The target is an Fe/B12 periplasmic-binding domain-containing protein from Bacillaceae.

Target sequence: MWQQLQSLLKRNETASVFIFDRGRRLYVMGYTGLPTSLYHSSGFQPGELVKKIIDAEQGYKEITLDLIPDYAGDRIFLLLPENPLSKLATMELMESPLWHSLPAVKNGHAYLVDAVKWNSSDAFTREKLMGVLPRLLGQSP

Starting nanobody sequence: QVQLVESGGGLVQPGRSLRLSCAASGYIFSIIYVAWYRQAPGKQRELVASITRNDRTYYADSVKGRFTISRDNGKNTVYLQMNSLKPEDTAVYYCNVNFTEYWGQGTQVTVSS

The predicted pose of the binder on its target:
Amino acid sequence: MWQQLQSLLKRNETASVFIFDRGRRLYVMGYTGLPTSLYHSSGFQPGELVKKIIDAEQGYKEITLDLIPDYAGDRIFLLLPENPLSKLATMELMESPLWHSLPAVKNGHAYLVDAVKWNSSDAFTREKLMGVLPRLLGQSP
Amino acid sequence: QVQLVESGGGLVQPGRSLRLSCAASGYIFSIIYVAWYRQAPGKQRELVASITRNDRTYYADSVKGRFTISRDNGKNTVYLQMNSLKPEDTAVYYCNVNFTEYWGQGTQVTVSS
């Protein structure tokens, strides 16, 4: 499945996954959740700092907002949590000058996705991601 | 699930104005964020303007003071008023809602003598 999509990817294109959780605390995902489907030798790659999280066997790492540019990849998946305070923090980020300064946002390569639906390691989530990736990667009408 | 229809593009002379519309239909929980992007041939797509549900706006530096994004609360329609158009504004313009994967066909804006 990744091999069929590889023609749409630039070589070594990176992706990052961010989520607010437990109130207004911001996390970058490591080796669990959506990244288990994203990071594949024929798919997206983690950036250098995200790779350090994965190599340290961390599922995720809490970061401050000012570090988002350091962790942000060529594509950004921003997960929308169910928790009301975390959801509000997510919306506030999307409204911020920091968010609009990110290359992925400027290029239309940032995606808001539902955390419950997307932040799982199961085969159903992986299949669902493969179904939408052609639209995300081929956004060039 | 979601359909986006951009309209209002055309061929105009430099200095003239156009008003683009983005109409969204289908299932939409809540419109939190609407953005206009543009893409000229051979260039990357770039963010032009955005508006949040609280009417906070953002504009790229290249269009500040010339373009205005606005929203019609009653019709799920977002507008981009483009004044003082320049040849470098020539592009296909797309709208996007809530950073979803759904994009319309876009509307062509051409500014030339």

All structures and binding outcomes here are computed predictions, not measurements.

The starting nanobody is the first template. Its CDR3 residue F99 rests against target M94, W99, A110, Y111 and L112. Does F99L improve predicted binding?

Result: Yes, greatly, and this design becomes the template. L99 keeps the contacts with target W99, Y111 and L112 and forms a backbone hydrogen bond with L112, while binder W103 reaches target G108. The smaller leucine probably fits this hydrophobic patch more comfortably.

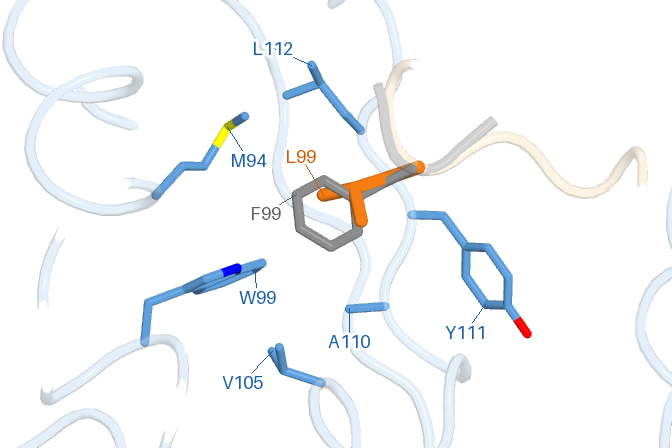
F99L beside target W99, Y111 and L112, with the old side chain gray, the new one orange and target residues blue. Throughout, dashed lines are the polar contacts of just the one model drawn; the description keeps to bonds found in a majority of the models.

Binder S50 in CDR2 hydrogen-bonds to target H100, and Y102 in CDR3 touches target R135. Does S50R/Y102I make the binder stick better?

Result: No, predicted binding is much worse. The binder cannot be placed reliably. Arginine may be too large for the serine's space, though neither replacement is tested alone.

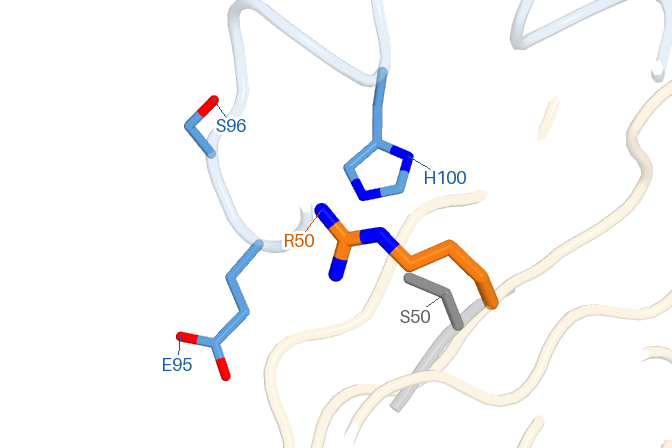
S50R with target E95, S96 and H100.

Binder Y33 in CDR1 touches target M94 and hydrogen-bonds to target H100, while R56 in CDR2 lies against target E95. Is Y33L/R56G predicted to improve on the template?

Result: No, it is a large step backward. L33 has no stable contact, G56 only grazes target E95, and binder N54 loses its hydrogen bond to E95. These losses probably outweigh a new contact between binder I32 and target L80.

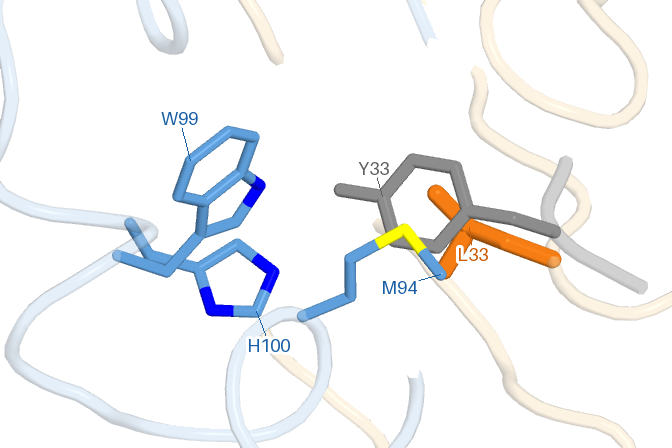
Y33L with target M94, W99 and H100.

In the binder's CDR2, N54 hydrogen-bonds to target E95, which R56 also touches. How does N54S/R56G fare against the template?

Result: It is predicted to fare much worse. S54 keeps the hydrogen bond and binder W103 reaches target P141, but G56 makes no lasting contact. Glycine, shared with the previous design, may loosen the loop.

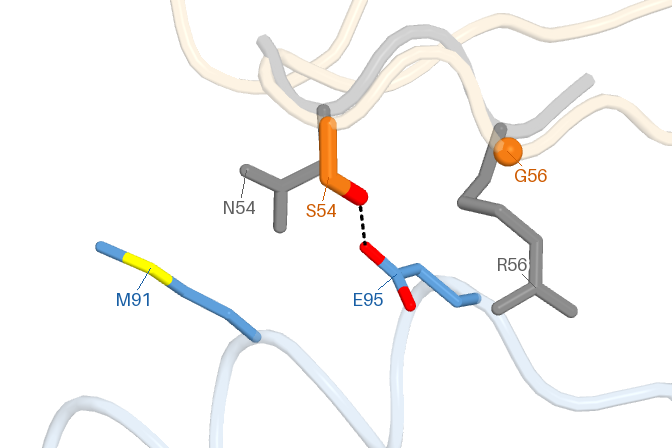
N54S/R56G with target M91 and E95.

Binder L99 sits against target W99, Y111 and L112. Does L99R represent an improvement in binding?

Result: No, a large predicted regression, with no dependable binding arrangement. Burying a charge in this hydrophobic patch is probably costly.

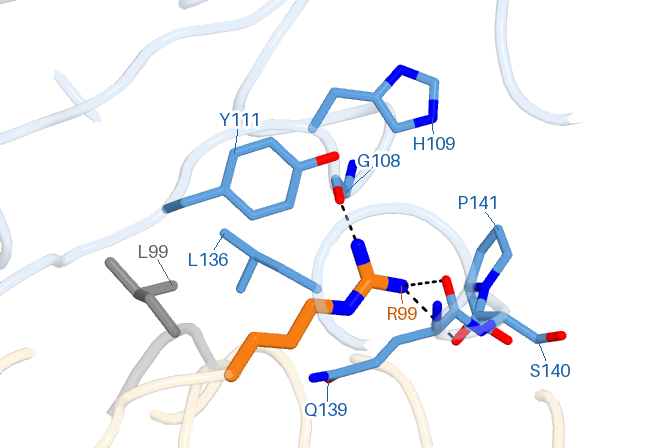
L99R with target G108, Y111, L136 and Q139.

Binder T52 in CDR2 hydrogen-bonds to target E95, and L99 occupies the hydrophobic patch. Does T52L/L99F give a tighter hold?

Result: No, modelled binding is much worse. L52 touches E95 without the hydrogen bond. F99 regains its original contacts and keeps the backbone bond to target L112, so that bond is not unique to leucine. Binder Y33 loses target M94 and H100, and binder R56 loses E95, suggesting that the added bulk shifts the loops.

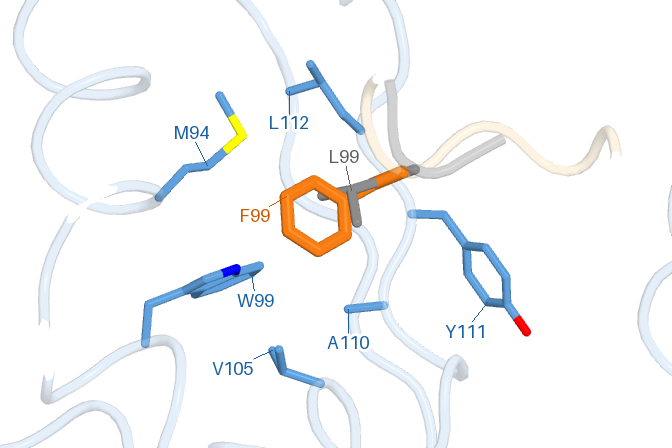
L99F with target M94, W99, Y111 and L112.

Binder Y58 in CDR2 leans on target H100, and L99 on target W99, Y111 and L112. Is Y58M/L99T predicted to be an improvement?

Result: No, it is a large step backward. The binder's placement is uncertain, so contacts cannot explain the result. Threonine may be too small and polar for the patch, and losing the ring at 58 may also matter.

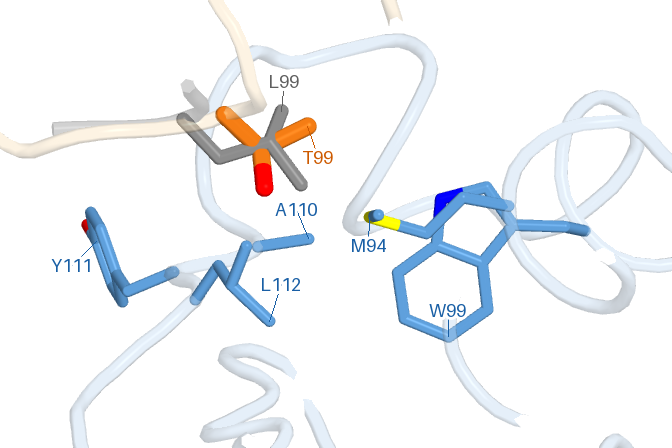
L99T with target M94, W99, Y111 and L112.

In the binder's CDR2, R53 touches target M91 and Y58 touches target H100. How does R53L/Y58F fare?

Result: It is predicted to fare about equally, and the template stays. L53 and F58 keep those same partners, suggesting that neither the charge nor the hydroxyl is essential here.

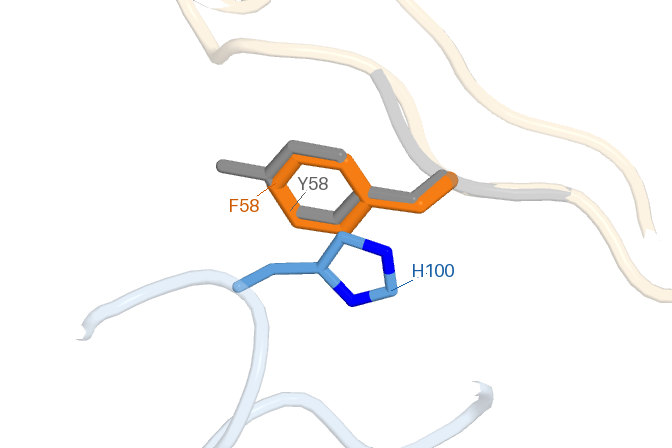
Y58F with target H100.

Binder T52 hydrogen-bonds to target E95, and Y58 rests against target H100. Does T52N/Y58R improve binding?

Result: No, a large regression is predicted, and no reliable complex emerges. Losing the aromatic ring beside H100 is a plausible cause, but asparagine may contribute.

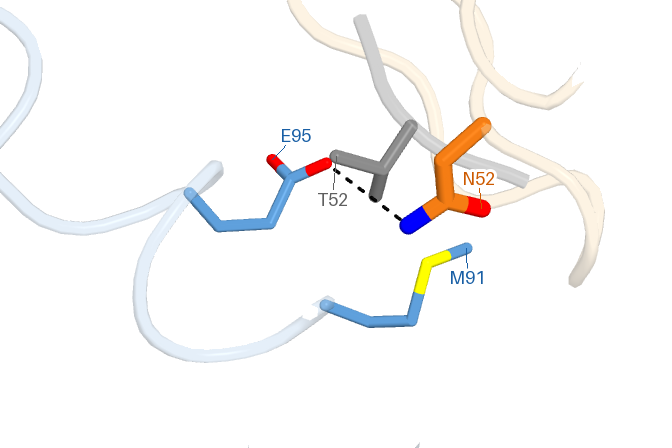
T52N with target M91 and E95.

Binder Y33 touches target M94 and hydrogen-bonds to target H100, while E101 in CDR3 lies against target V132 and L136. Does Y33I/E101L make the binder stick better?

Result: Yes, predicted binding improves, and this design becomes the template. I33 only brushes M94 and H100, but L101 meets target Y111, V113, W118 and L136. Binder Y102 gains target V132, and binder R53 forms a salt bridge with target E95, which loses its hydrogen bonds to binder T52 and N54 and its contact with R56. Leucine probably suits these nonpolar surroundings better than glutamate, though its effect is not isolated.

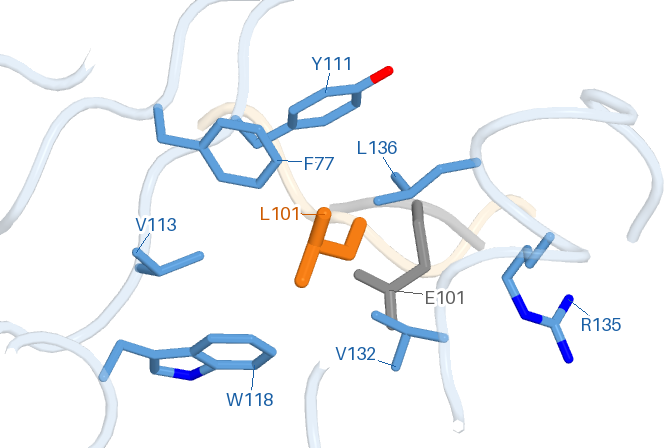
E101L with target Y111, V113, W118, V132 and L136.

Binder T52 touches target E95, and L99 now contacts target M94, W99, Y111 and L112. Is T52R/L99W predicted to improve on the template?

Result: No, it falls far behind. R52 hydrogen-bonds to the backbone of E95. The new tryptophan keeps the backbone bond but trades packing against target Y111 and L112 for V105, suggesting that it is too bulky to sit as leucine does.

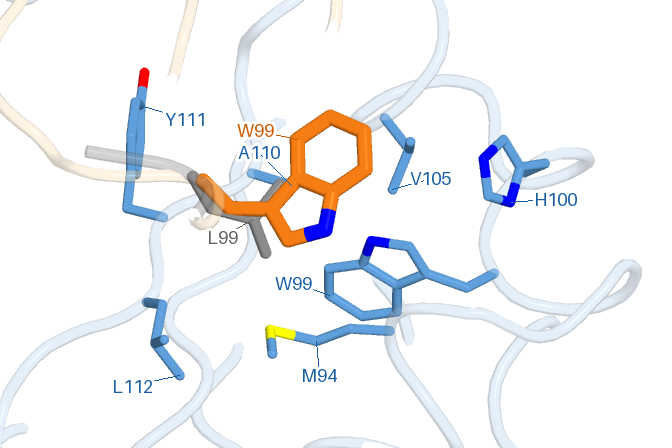
Binder L99W with target M94, W99, V105 and L112.

Binder N54 grazes target E95, while Y58 hydrogen-bonds to that residue's backbone and touches target P97 and H100. How does N54K/Y58T fare?

Result: It fares much worse in the prediction. K54 finds no stable partner, and T58 retains only H100. Threonine probably lacks the reach of the aromatic ring, although lysine may share the blame.

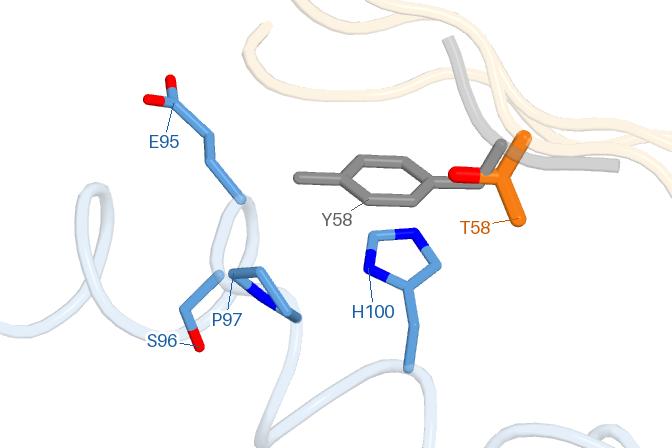
Y58T with target E95, P97 and H100.

Binder S50 hydrogen-bonds to target H100, and L101 contacts target Y111, V113, W118 and L136. Does S50R/L101A represent an improvement?

Result: No, a large predicted regression, with no trustworthy placement of the binder. Arginine may again crowd H100, while alanine would cover less of the nonpolar surface.

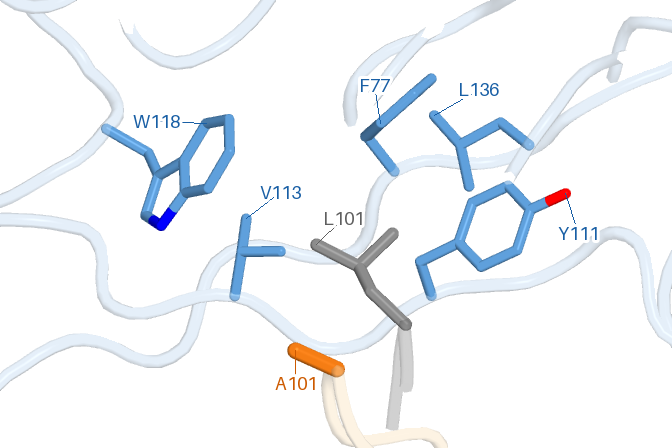
L101A, laid onto the earlier design's pose, with target Y111, V113, W118 and L136.

Binder R56 has no stable partner in this template, while L99 lies against target M94, W99, Y111 and L112. Does R56I/L99E strengthen binding?

Result: No, predicted binding is much worse. I56 also lacks a partner, and binder I33 gains target H100. E99 keeps M94 and the backbone bond, and hydrogen-bonds to target W99, but loses its other packing. That polar contact probably cannot repay the cost of burying a charge.

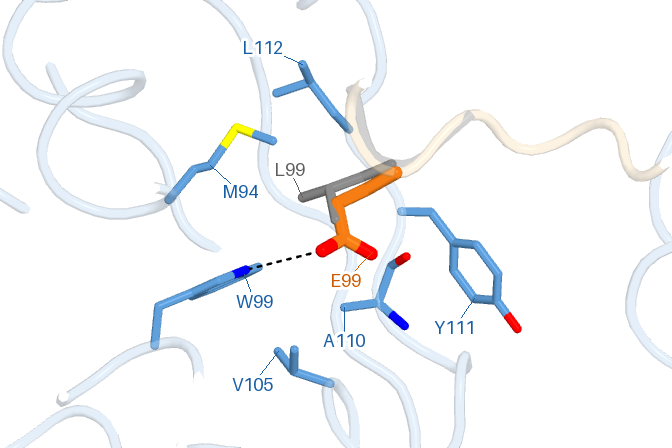
L99E with target M94, W99, Y111 and L112.

Binder T52 and R53 both touch target E95, R53 through a salt bridge. Is T52A/R53W predicted to be an improvement?

Result: Yes, and this design becomes the template. A52 still touches E95, while W53 lies against target L88 and M91. E95 now takes a hydrogen bond from binder N54 and a salt bridge from binder R56. Binder I33 gains target M94, and binder L101 loses target V113. Together, the replacements may let CDR2 cover more nonpolar helix surface while still satisfying E95.

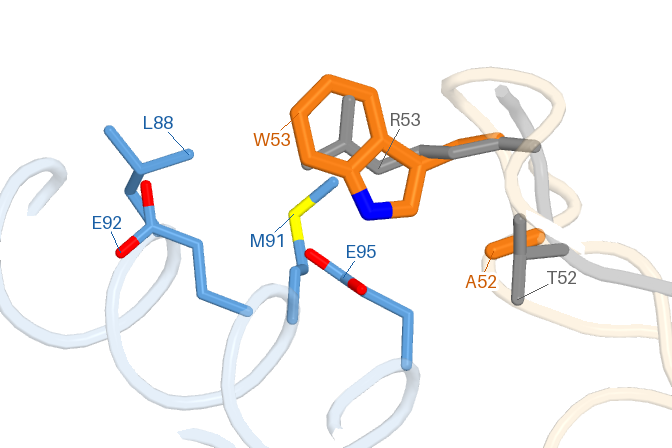
T52A/R53W with target L88, M91, E92 and E95.

Binder I32 in CDR1 nestles against target L80, M91 and M94, while N98 in CDR3 skims target M94 and L112. How does I32M/N98Q fare?

Result: It is predicted to fare much worse. Q98 keeps the same faint contacts, but M32 holds none steadily, so the lost isoleucine packing is the likelier cause.

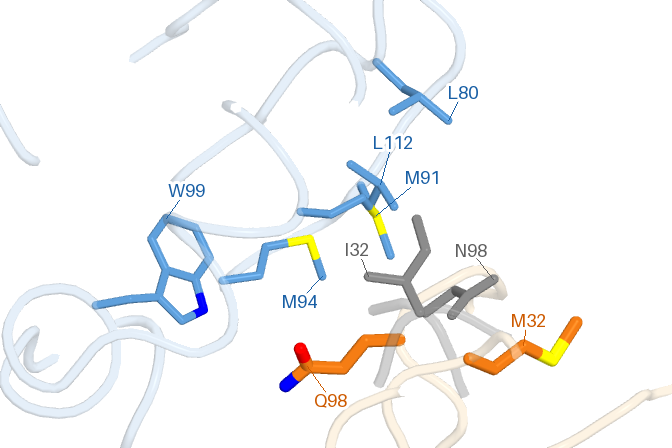
I32M/N98Q with target L80, M91, M94 and L112.

Binder I33 touches target M94, and W53 covers target L88 and M91. Does I33L/W53S improve binding?

Result: No, it is a predicted regression. L33 only brushes target M94 and H100, S53 only brushes target M91 and E95, and binder R56 loses its salt bridge. Reduced hydrophobic contact at both positions probably contributes.

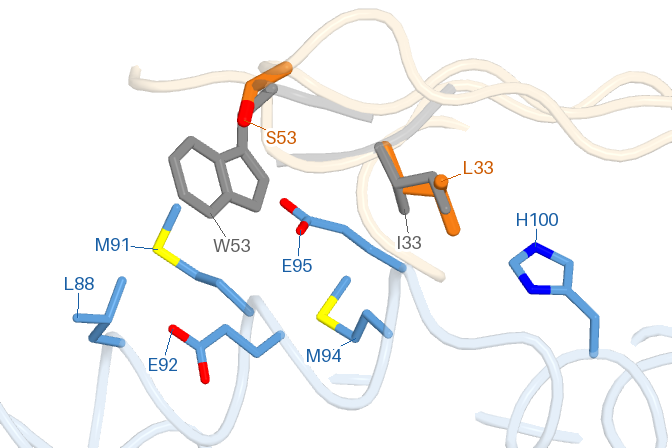
I33L/W53S with target L88, M91, M94, E95 and H100.

The best design overall carries Y33I/T52A/R53W/F99L/E101L. It is predicted to bind far better than the starting nanobody, through a confidently modelled interface.

Final sequence: QVQLVESGGGLVQPGRSLRLSCAASGYIFSIIIVAWYRQAPGKQRELVASIAWNDRTYYADSVKGRFTISRDNGKNTVYLQMNSLKPEDTAVYYCNVNLTLYWGQGTQVTVSS

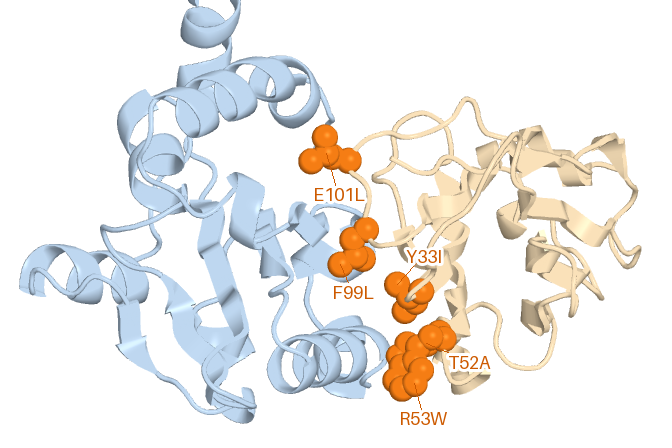
The final complex, with the target pale blue, the binder pale orange and side chains that differ from the start as orange spheres.

Against this target, the predictions favor well-fitted hydrophobic side chains. The clearest case is leucine at binder position 99, against target M94, W99, Y111 and L112. Paired replacements also support leucine at 101 near target Y111 and L136, isoleucine at 32 and 33 near target M94, and alanine at 52 with tryptophan at 53, which covers target L88 and M91. Position 58 appears to need an aromatic ring beside target H100.

Around these, the favored design keeps polar partners: binder S50 for target H100, binder N54 and R56 for target E95, and framework Y37 and L47 hydrogen-bonded to the target backbone at V105 and K106. The predictions disfavor charged, polar or aromatic side chains at binder position 99. With less certainty, because the replacements come in pairs, they also disfavor arginine at 50, glycine at 56, methionine at 32, leucine at 33, nonaromatic residues at 58, and small side chains at 53 or 101.